Biochemist: What is the target, and where does the binder sit?

Structural biologist: It is a ricin B lectin domain-containing protein from Rhizoctonia solani, possibly a single domain of it. The binder, a nanobody, sits on a surface made mostly of loops. Nothing here has been made or assayed; both structures and outcomes are computed.

Biochemist: The target sequence is: MSTPIPAGKYNIKNLASGSTLDLALANPTEGTLVQGWHANGSEGQKWILKYDTGSTNFITLQNSATMTYVSFTGVGDCVAVIGSQVSRLLQPTKIDTNTYILAAASQPNYVLDILDGKPEDGRPVLLKTGKGVTSQKWVFTSV

The starting nanobody is: QVQLQESGGGLVQPGGSLRLSCAASGTDIRDSYFGWYRQAPGKERELVASIVPDTSPVYAESVEGRFTISRDNVKNTLYLQMNSLKPEDTAMYYCRDGMDSSWGQGTQVTVSS

Predicted starting complex, target first:
């Protein structure tokens, strides 16, 4: 089976909201919110995708501005997705061309979701039980 | 390290108001993400309001226009003003920051006629 997403640098857009995965204020501080924001071309909206050593399934996403990672302090419903030096492994599942569900690898029934699938800047990204809804689907575009 | 304590819940009639408080220690509430969450019996937990530095607060669709999240920097306390309460708002309410890995005790809000 081919690798679902090539390693590289991406802009990542939510299918429901149309907004872009954004590290709030490009802030390197632990616990900084990962959010939806209108596309602005900044390094805070660019994510470096790498595979865990020897894996074809598990990835990290590292913010290009801060070098902190998409992370969370626990795995469960409504857990905020945040920036941290401590990375978390994600398991992407291809839904369509360039479109993926991003699960917490340790408990893959929890996936990245944007609050209510709405486009307003500052919408938190949370772990939620996967339900196949469009707010849980993410479009990767190489940058 | 960060300690968050909810209070202010109670029994209220439909259409009434309550103000929940979240007293923080171990962090300056001006610098961090905070959210109010709720969970009704037999339901999944949901985020109702969130606030980050330097941006407008964000609300779940179910509470938009009725709830207001705010900060009191002198008291280092986060608030949730809940107006026009409905029976559907009956739940245990929790506050959390982005680094909190566990849920506290919460504060019960009961809306009944």
């Amino acid at each position: 089976m081919s690798t679902p997403i090539p390693a590289g640098k991406y802009n990542i857009k939510n299918l429901a909201s149309g907004s872009t995965l954004d590290l709030a204020l490009a802030n390197p501080t632990e616990g900084t919110l990962v959010q939806g924001w209108h596309a602005n071309g900044s390094e805070g909206q660019k994510w470096i995708l790498k595979y865990d050593t020897g894996s074809t399934n598990f990835i990290t996403l590292q913010n290009s501005a801060t070098m902190t990672y998409v992370s969370f302090t626990g795995v469960g419903d409504c857990v905020a997705v945040i920036g941290s030096q401590v990375s978390r492994l994600l398991q992407p599942t291809k839904i369509d061309t360039n479109t993926y569900i991003l699960a917490a690898a340790s408990q893959p029934n929890y996936v990245l979701d944007i609050l209510d699938g709405k486009p307003e800047d500052g919408r938190p990204v949370l772990l939620k039980t996967g339900k196949g809804v469009t707010s849980q689907k993410w479009v990767f575009t190489s940058v | 390290q960060v300690q968050l304590q909810e209070s202010g819940g109670g029994l209220v009639q439909p259409g009434g108001s309550l103000r929940l408080s979240c007293a923080a220690s171990g962090t300056d509430i001006r610098d961090s993400y905070f959210g109010w969450y709720r969970q009704a019996p037999g339901k999944e937990r949901e985020l109702v309001a969130s606030i980050v530095p330097d941006t407008s607060p964000v609300y779940a669709e179910s509470v938009e226009g009725r709830f207001t999240i705010s900060r009191d920097n002198v008291k280092n306390t986060l608030y949730l003003q809940m107006n026009s309460l409905k029976p559907e708002d009956t739940a245990m309410y929790y506050c959390r920051d982005g680094m909190d890995s566990s849920w506290g005790q919460g504060t019960q809000v009961t809306v009944s006629s």

Numbering runs sequentially along each chain, with no antibody scheme. Each trial mutates the nanobody and is compared with the working design, the best so far. First comes Val58 to Tyr, in CDR2, where valine rests against target Gly122 and Arg123. How would you categorise it?

Structural biologist: Strongly affinity-reducing, by prediction. No reliable binding mode emerges. I infer that this spot is sensitive to shape and suits a compact branched side chain better than a ring.

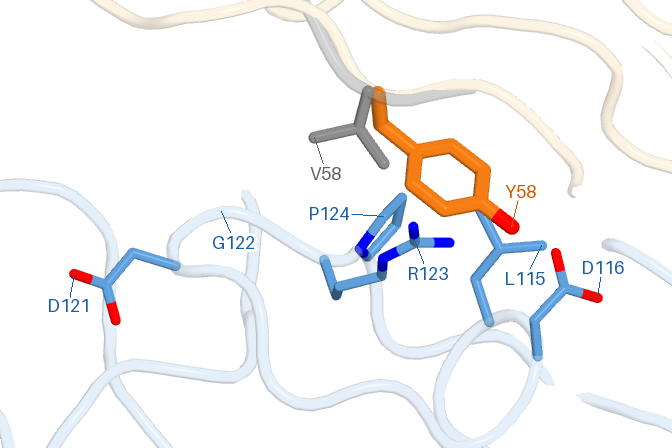
Val58 to Tyr near target Gly122, Arg123 and Pro124, with the old side chain gray, the new orange and target residues blue. The close-ups each come from a single predicted structure, whose polar contacts are dashed; the description keeps to bonds found in a majority of the models.

Biochemist: Next are Asp54 to Thr, Asp100 to Ala and Ser101 to Ala. Asp54 grazes target Leu25, while Asp100's backbone hydrogen-bonds to target Thr73, which Ser101 also touches. How does this stack up?

Structural biologist: Behind the working design in predicted binding, with an uncertain placement. Removing these polar groups may unsettle the loops, but the three effects can't be separated.

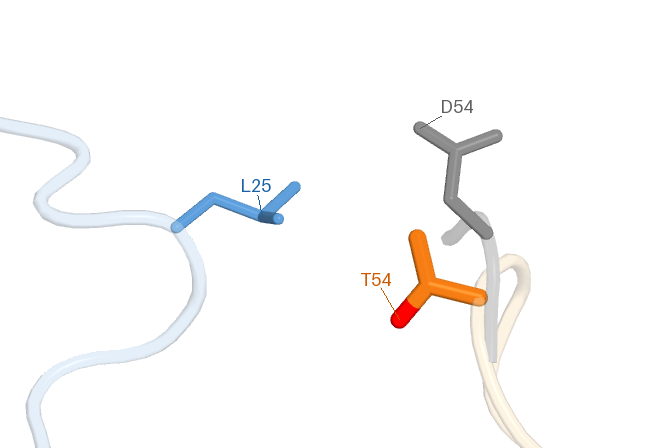
Asp54 to Thr beside target Leu25.

Biochemist: Tyr59 to Phe, where the backbone hydrogen-bonds to target Arg123. Verdict?

Structural biologist: Beneficial in the model, so it joins the working design. The bond survives, since it needs no hydroxyl. Binder Thr55 leaves target Trp37, and binder Glu61 comes near the like-charged target Asp116. Those contacts don't explain the gain.

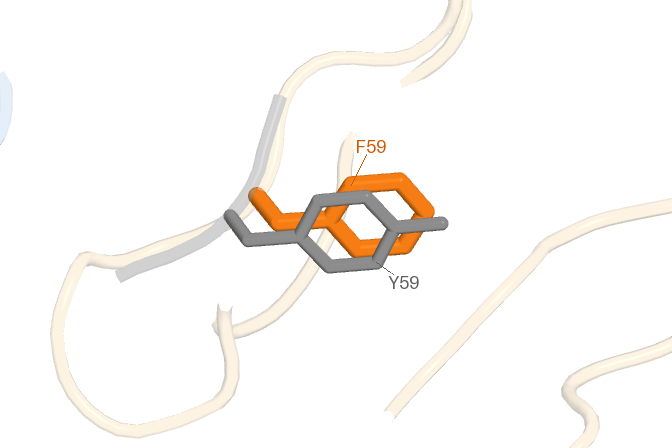
Tyr59 to Phe, with no target residue close enough to draw.

Biochemist: Val58 to Arg, Gly98 to Thr and Asp100 to Ser. Val58 meets target Gly122 and Arg123, Gly98 skims target Gly31, Thr73 and Ile82, and Asp100 bonds to Thr73. An improvement?

Structural biologist: No, a large predicted step backward, without a dependable pose. A positive charge beside target Arg123 could be unwelcome, though the CDR3 mutations may contribute.

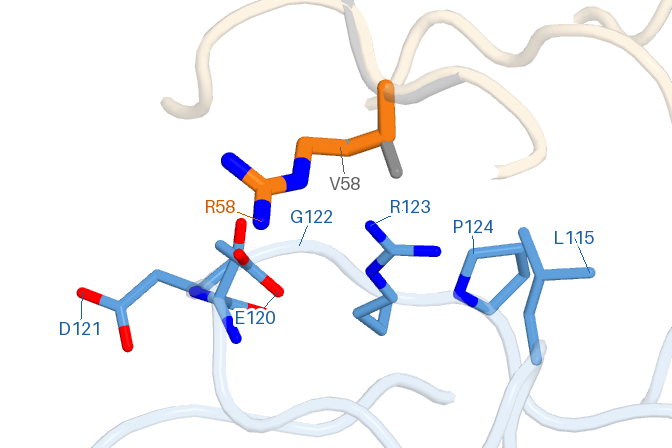
Val58 to Arg near target Glu120, Asp121 and Arg123.

Biochemist: Tyr33 to Thr and Met99 to Tyr. The binder's Tyr33 leans on the target's Leu33, and Met99 lies against target Glu30, Gly31 and Thr73. Any binding benefit?

Structural biologist: None; the pair is computed to be a serious liability, and the complex is poorly defined. Threonine may cover the leucine less well than a ring does, or tyrosine's hydroxyl may fit badly at 99.

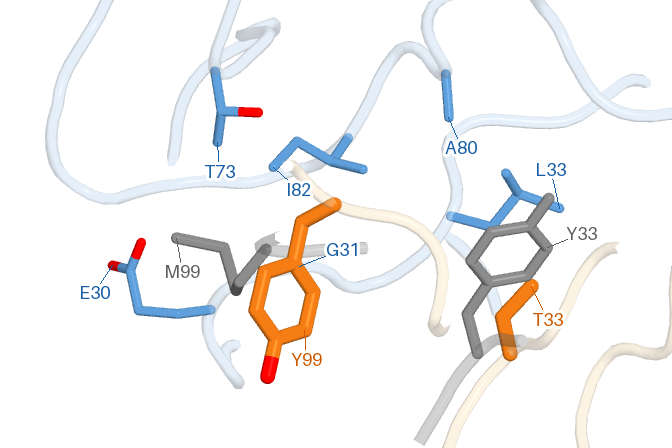
Met99 to Tyr and Tyr33 to Thr near target Gly31, Leu33 and Thr73.

Biochemist: Val58 to Leu, Gly98 to Met and Met99 to Phe, changing the contact with target Gly122 and Arg123 and those around target Gly31 and Thr73. Does recognition improve?

Structural biologist: No, predicted recognition worsens sharply, and the nanobody finds no convincing position. All three add bulk, but a single misfit could mask useful neighbours.

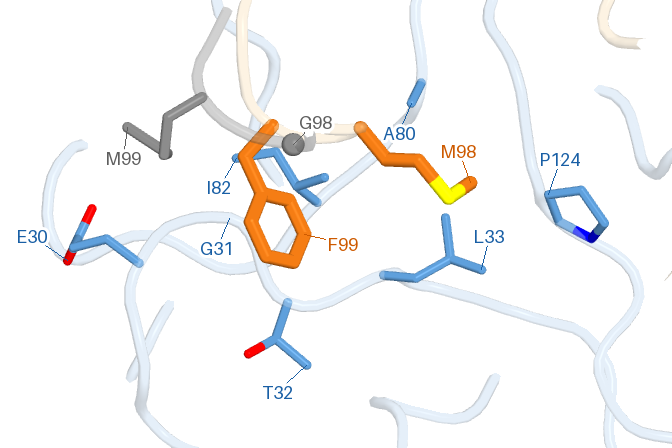
Met99 to Phe and Gly98 to Met near target Gly31, Ala80 and Ile82.

Biochemist: Tyr33 to Arg, at target Leu33, and Ser101 to Glu, which now only brushes target Thr73. Which category?

Structural biologist: Heavily affinity-reducing in the prediction, with no trustworthy arrangement. Both introduce charge, and burying either against uncharged target residues could cost hydration without supplying a partner.

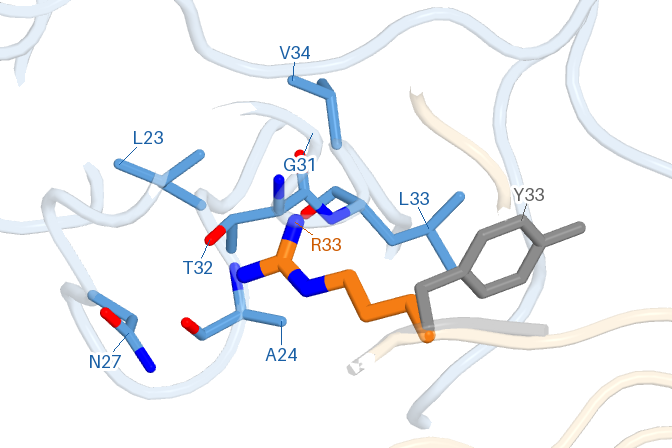
Tyr33 to Arg near target Gly31, Thr32 and Leu33.

Biochemist: Phe59 to Tyr and Ser101 to Gly. Phe59's backbone bonds to target Arg123, and Ser101 lightly touches Thr73. How does it compare?

Structural biologist: Far behind in modelled binding, with the docking unresolved. Restoring tyrosine undoes an earlier gain, and glycine may additionally loosen CDR3.

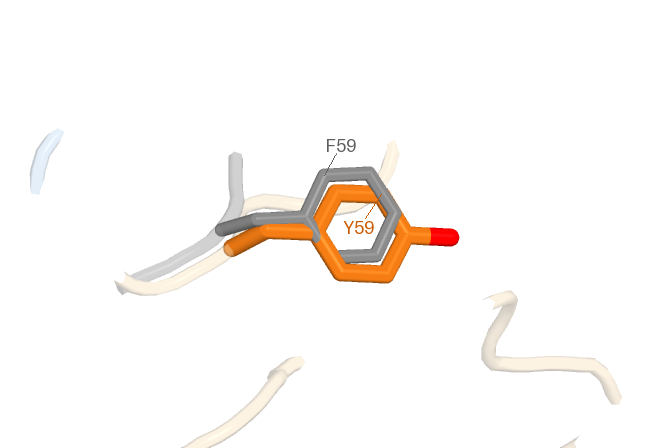
Phe59 to Tyr, with no target residue near enough to show.

Biochemist: Val58 to Leu alone, against target Gly122 and Arg123. Your verdict?

Structural biologist: Predicted to be very detrimental; no stable placement appears. Even this conservative swap fails, perhaps because valine's branching close to the backbone supports the local shape. It could also account for the earlier triple containing Leu58.

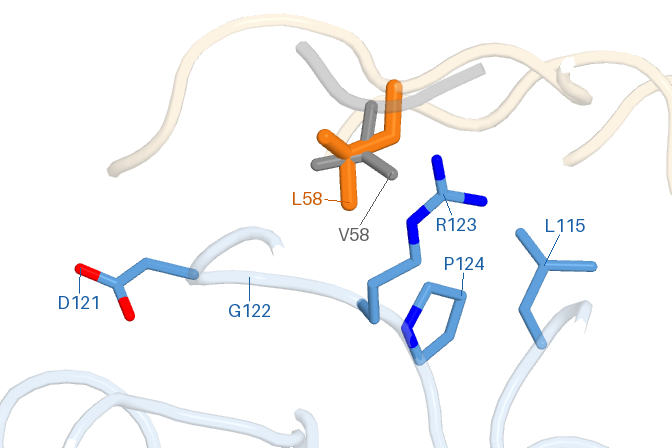
Val58 to Leu near target Leu115, Gly122 and Arg123.

Biochemist: Tyr33 to His, Gly98 to Met and Ser101 to Thr. Tyr33 covers target Leu33, Gly98 just reaches target Gly31, Thr73 and Ile82, and Ser101 skims Thr73. Is this an improvement?

Structural biologist: Yes, a predicted improvement, and all three carry forward. His33 keeps the leucine contact. Met98 nestles against target Ala80 and Pro124 and forms a backbone-to-backbone hydrogen bond with Ala80, while Thr101 meets target Gly74. Binder Arg96 now bonds to the backbone of target Asp77 and Cys78, and binder Arg45's backbone to target Lys128. Binder Glu44 escapes the like-charged Asp77, although binder Leu47 loses Pro124 and Val52 loosens from Leu33. CDR3 seems better seated, but no single mutation can take the credit.

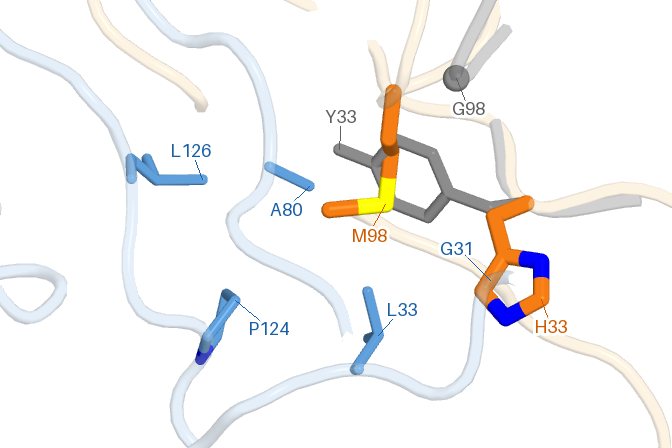
Gly98 to Met and Tyr33 to His near target Leu33, Ala80 and Pro124.

Biochemist: Val52 to Leu, Met98 to Asn and Thr101 to Val. Val52 grazes target Leu33, Met98 holds Ala80 and Pro124, and Thr101 touches Gly74. Any benefit?

Structural biologist: None, a major predicted liability with no clear pose. Polar asparagine may replace methionine poorly against nonpolar partners, though it isn't tested alone.

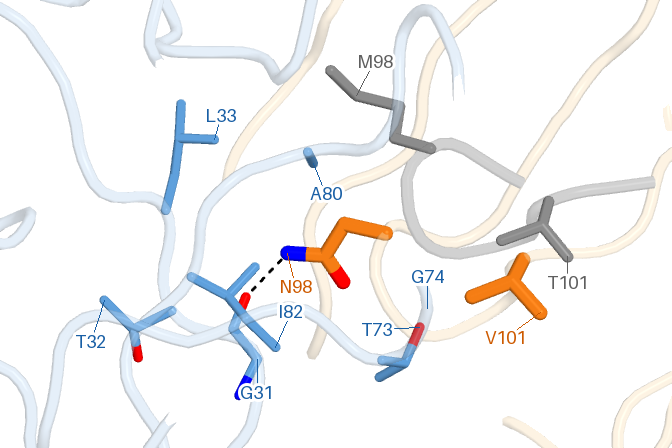
Met98 to Asn and Thr101 to Val near target Gly74, Ala80 and Ile82.

Biochemist: Asp100 to Glu and Thr101 to Leu. Asp100 now brushes target Val79, and Thr101 sits on Gly74. Better recognition?

Structural biologist: No, computed recognition is much worse. Yet Glu100 still brushes Val79, and Leu101 reaches both Gly74 and target Val75. Binder His33 gains a bond to target Gly31's backbone, and binder Val52 regains Leu33. The contacts don't account for the loss; more touching need not mean a better fit.

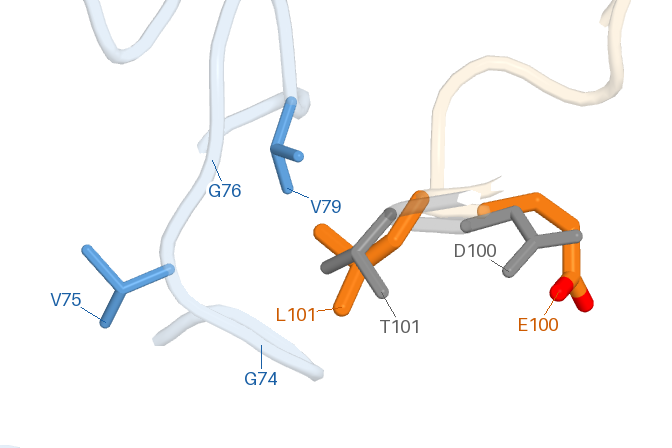
Thr101 to Leu and Asp100 to Glu near target Gly74, Val75 and Val79.

Biochemist: Phe59 to Asp, Met98 to Phe and Met99 to Tyr. Phe59 skims target Leu115, Asp116 and Arg123. Met98 engages Ala80 and Pro124, and Met99 touches Gly31, Thr73 and Ile82, its backbone bonding to Thr73. How do you class it?

Structural biologist: As markedly affinity-reducing in the model, which can't place it reliably. Aspartate could repel target Asp116, and adjacent rings could crowd CDR3.

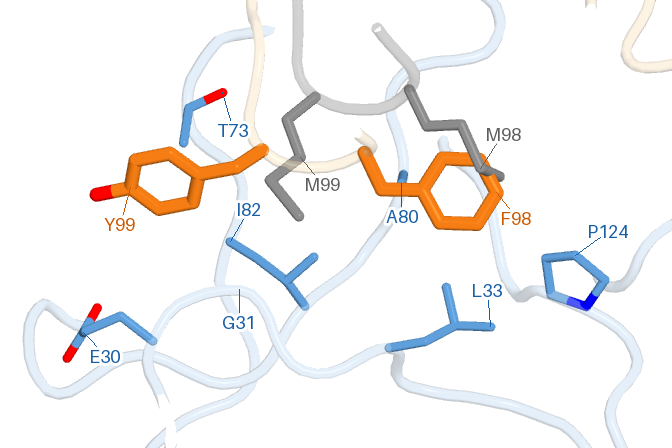
Met99 to Tyr and Met98 to Phe near target Thr73, Ala80 and Ile82.

Biochemist: Arg30 to Ser and Met99 to Phe. Arg30 has no lasting target contact, and Met99 lies against target Gly31, Thr73 and Ile82. Where does this stand?

Structural biologist: Ahead in predicted binding, so both enter the working design. Phe99 keeps those contacts and the backbone bond, and adds target Ala80. Binder Thr101 reaches Val75, while Met98 loses Pro124 and binder Glu46 nears the like-charged Asp116. A nonpolar ring plausibly fills this patch better. Ser30 makes no steady contact, but an indirect contribution remains possible.

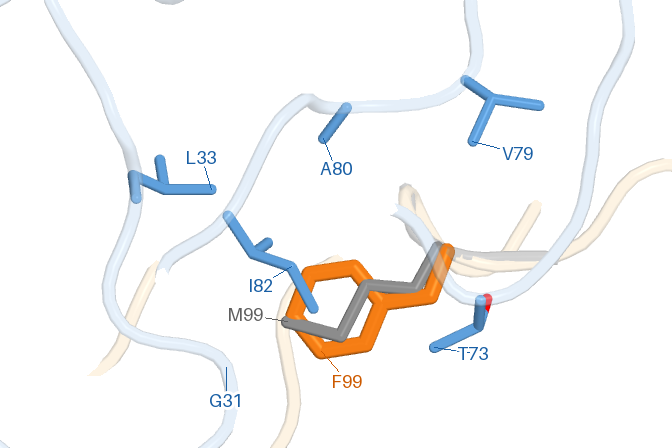
Met99 to Phe near target Gly31, Thr73, Ala80 and Ile82.

Biochemist: Val58 to Ala and Thr101 to Tyr. Val58 now lightly touches target Leu115, Gly122 and Pro124, and Thr101 rests on Gly74 and Val75. Verdict?

Structural biologist: Highly detrimental by prediction, with no settled complex. Alanine may give too little support at 58, or tyrosine may crowd the target's loop.

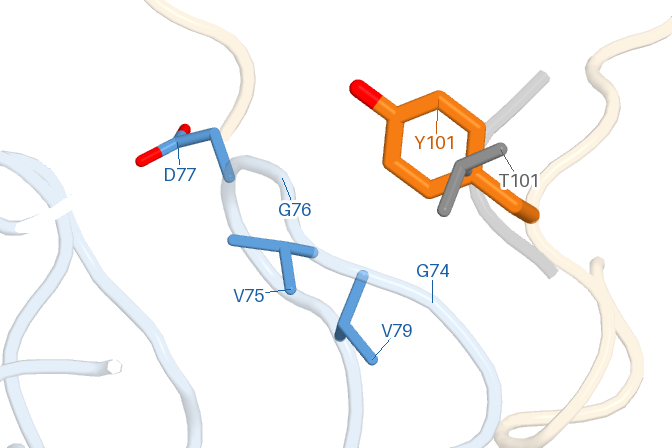
Thr101 to Tyr near target Gly74, Val75 and Gly76.

Biochemist: Phe59 to Trp and Phe99 to Ile. Phe59 grazes target Leu115 and Arg123, while Phe99 spans Gly31, Thr73, Ala80 and Ile82. An improvement?

Structural biologist: No, a predicted step backward. Trp59's backbone bonds to Arg123, and smaller contacts shift elsewhere. Ile99 keeps its bond and contact with Thr73 but loses the other partners. That reduced coverage is a likely cause, though tryptophan may share the blame.

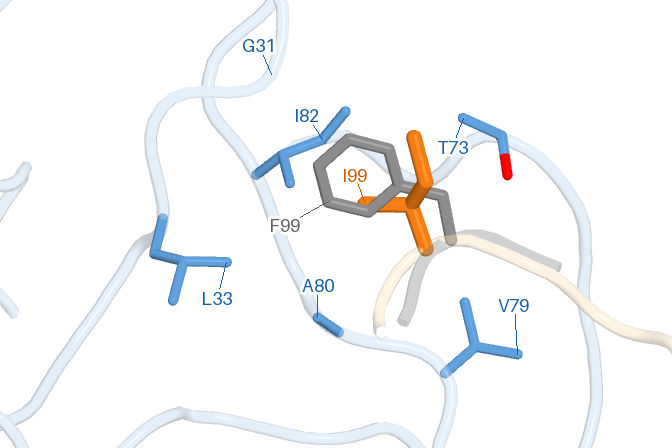
Phe99 to Ile near target Thr73, Ala80 and Ile82.

Biochemist: Phe59 to Trp, at the same light contacts, with Arg96 to Lys. Arg96 bonds to the backbone of target Asp77 and Cys78. Any benefit?

Structural biologist: None; the model shows a severe liability and no credible pose. Lysine keeps the charge but lacks arginine's broad fan of hydrogen-bond donors. Since the previous Trp59 variant stays docked, I suspect the lysine, without proof.

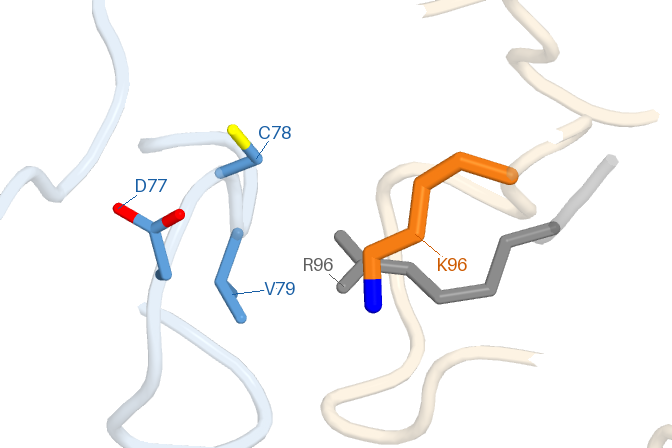
Arg96 to Lys near target Asp77, Cys78 and Val79.

Biochemist: Which design comes out best overall?

Structural biologist: The one carrying Ser30, His33, Phe59, Met98, Phe99 and Thr101. Its predicted binding is far better than the start's, and its interface is modelled with confidence.

Its sequence is: QVQLQESGGGLVQPGGSLRLSCAASGTDISDSHFGWYRQAPGKERELVASIVPDTSPVFAESVEGRFTISRDNVKNTLYLQMNSLKPEDTAMYYCRDMFDTSWGQGTQVTVSS

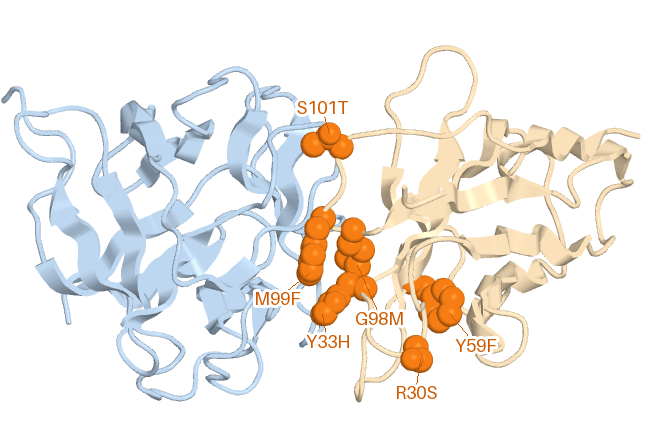
The final complex, with the target pale blue, the binder pale orange and side chains differing from the start as orange spheres.

Biochemist: So what does this target want from a binder?

Structural biologist: The predictions favor a CDR3 that combines nonpolar contact with backbone hydrogen bonds: Arg96 reaching target Asp77 and Cys78, Met98 against Ala80, Phe99 across Gly31, Thr73, Ala80 and Ile82, and a small Thr101 at Gly74 and Val75. They also favor a compact ring at binder position 33 over target Leu33, with valine at 58 and phenylalanine at 59.

The framework contributes too, though it goes unmutated here. Binder Tyr37 and Trp103 flank target Cys78, Leu47 covers target Leu115 and Leu126, and Glu44 and Glu61 form salt bridges with target Lys131 and Lys118.

The clearest thing to avoid is replacing Val58, where tyrosine and leucine each sharply reduce predicted binding. With less certainty, because they come in combinations, the predictions disfavor lysine at 96, tyrosine or isoleucine at 99, threonine or arginine at 33, and bulky or charged side chains at 101.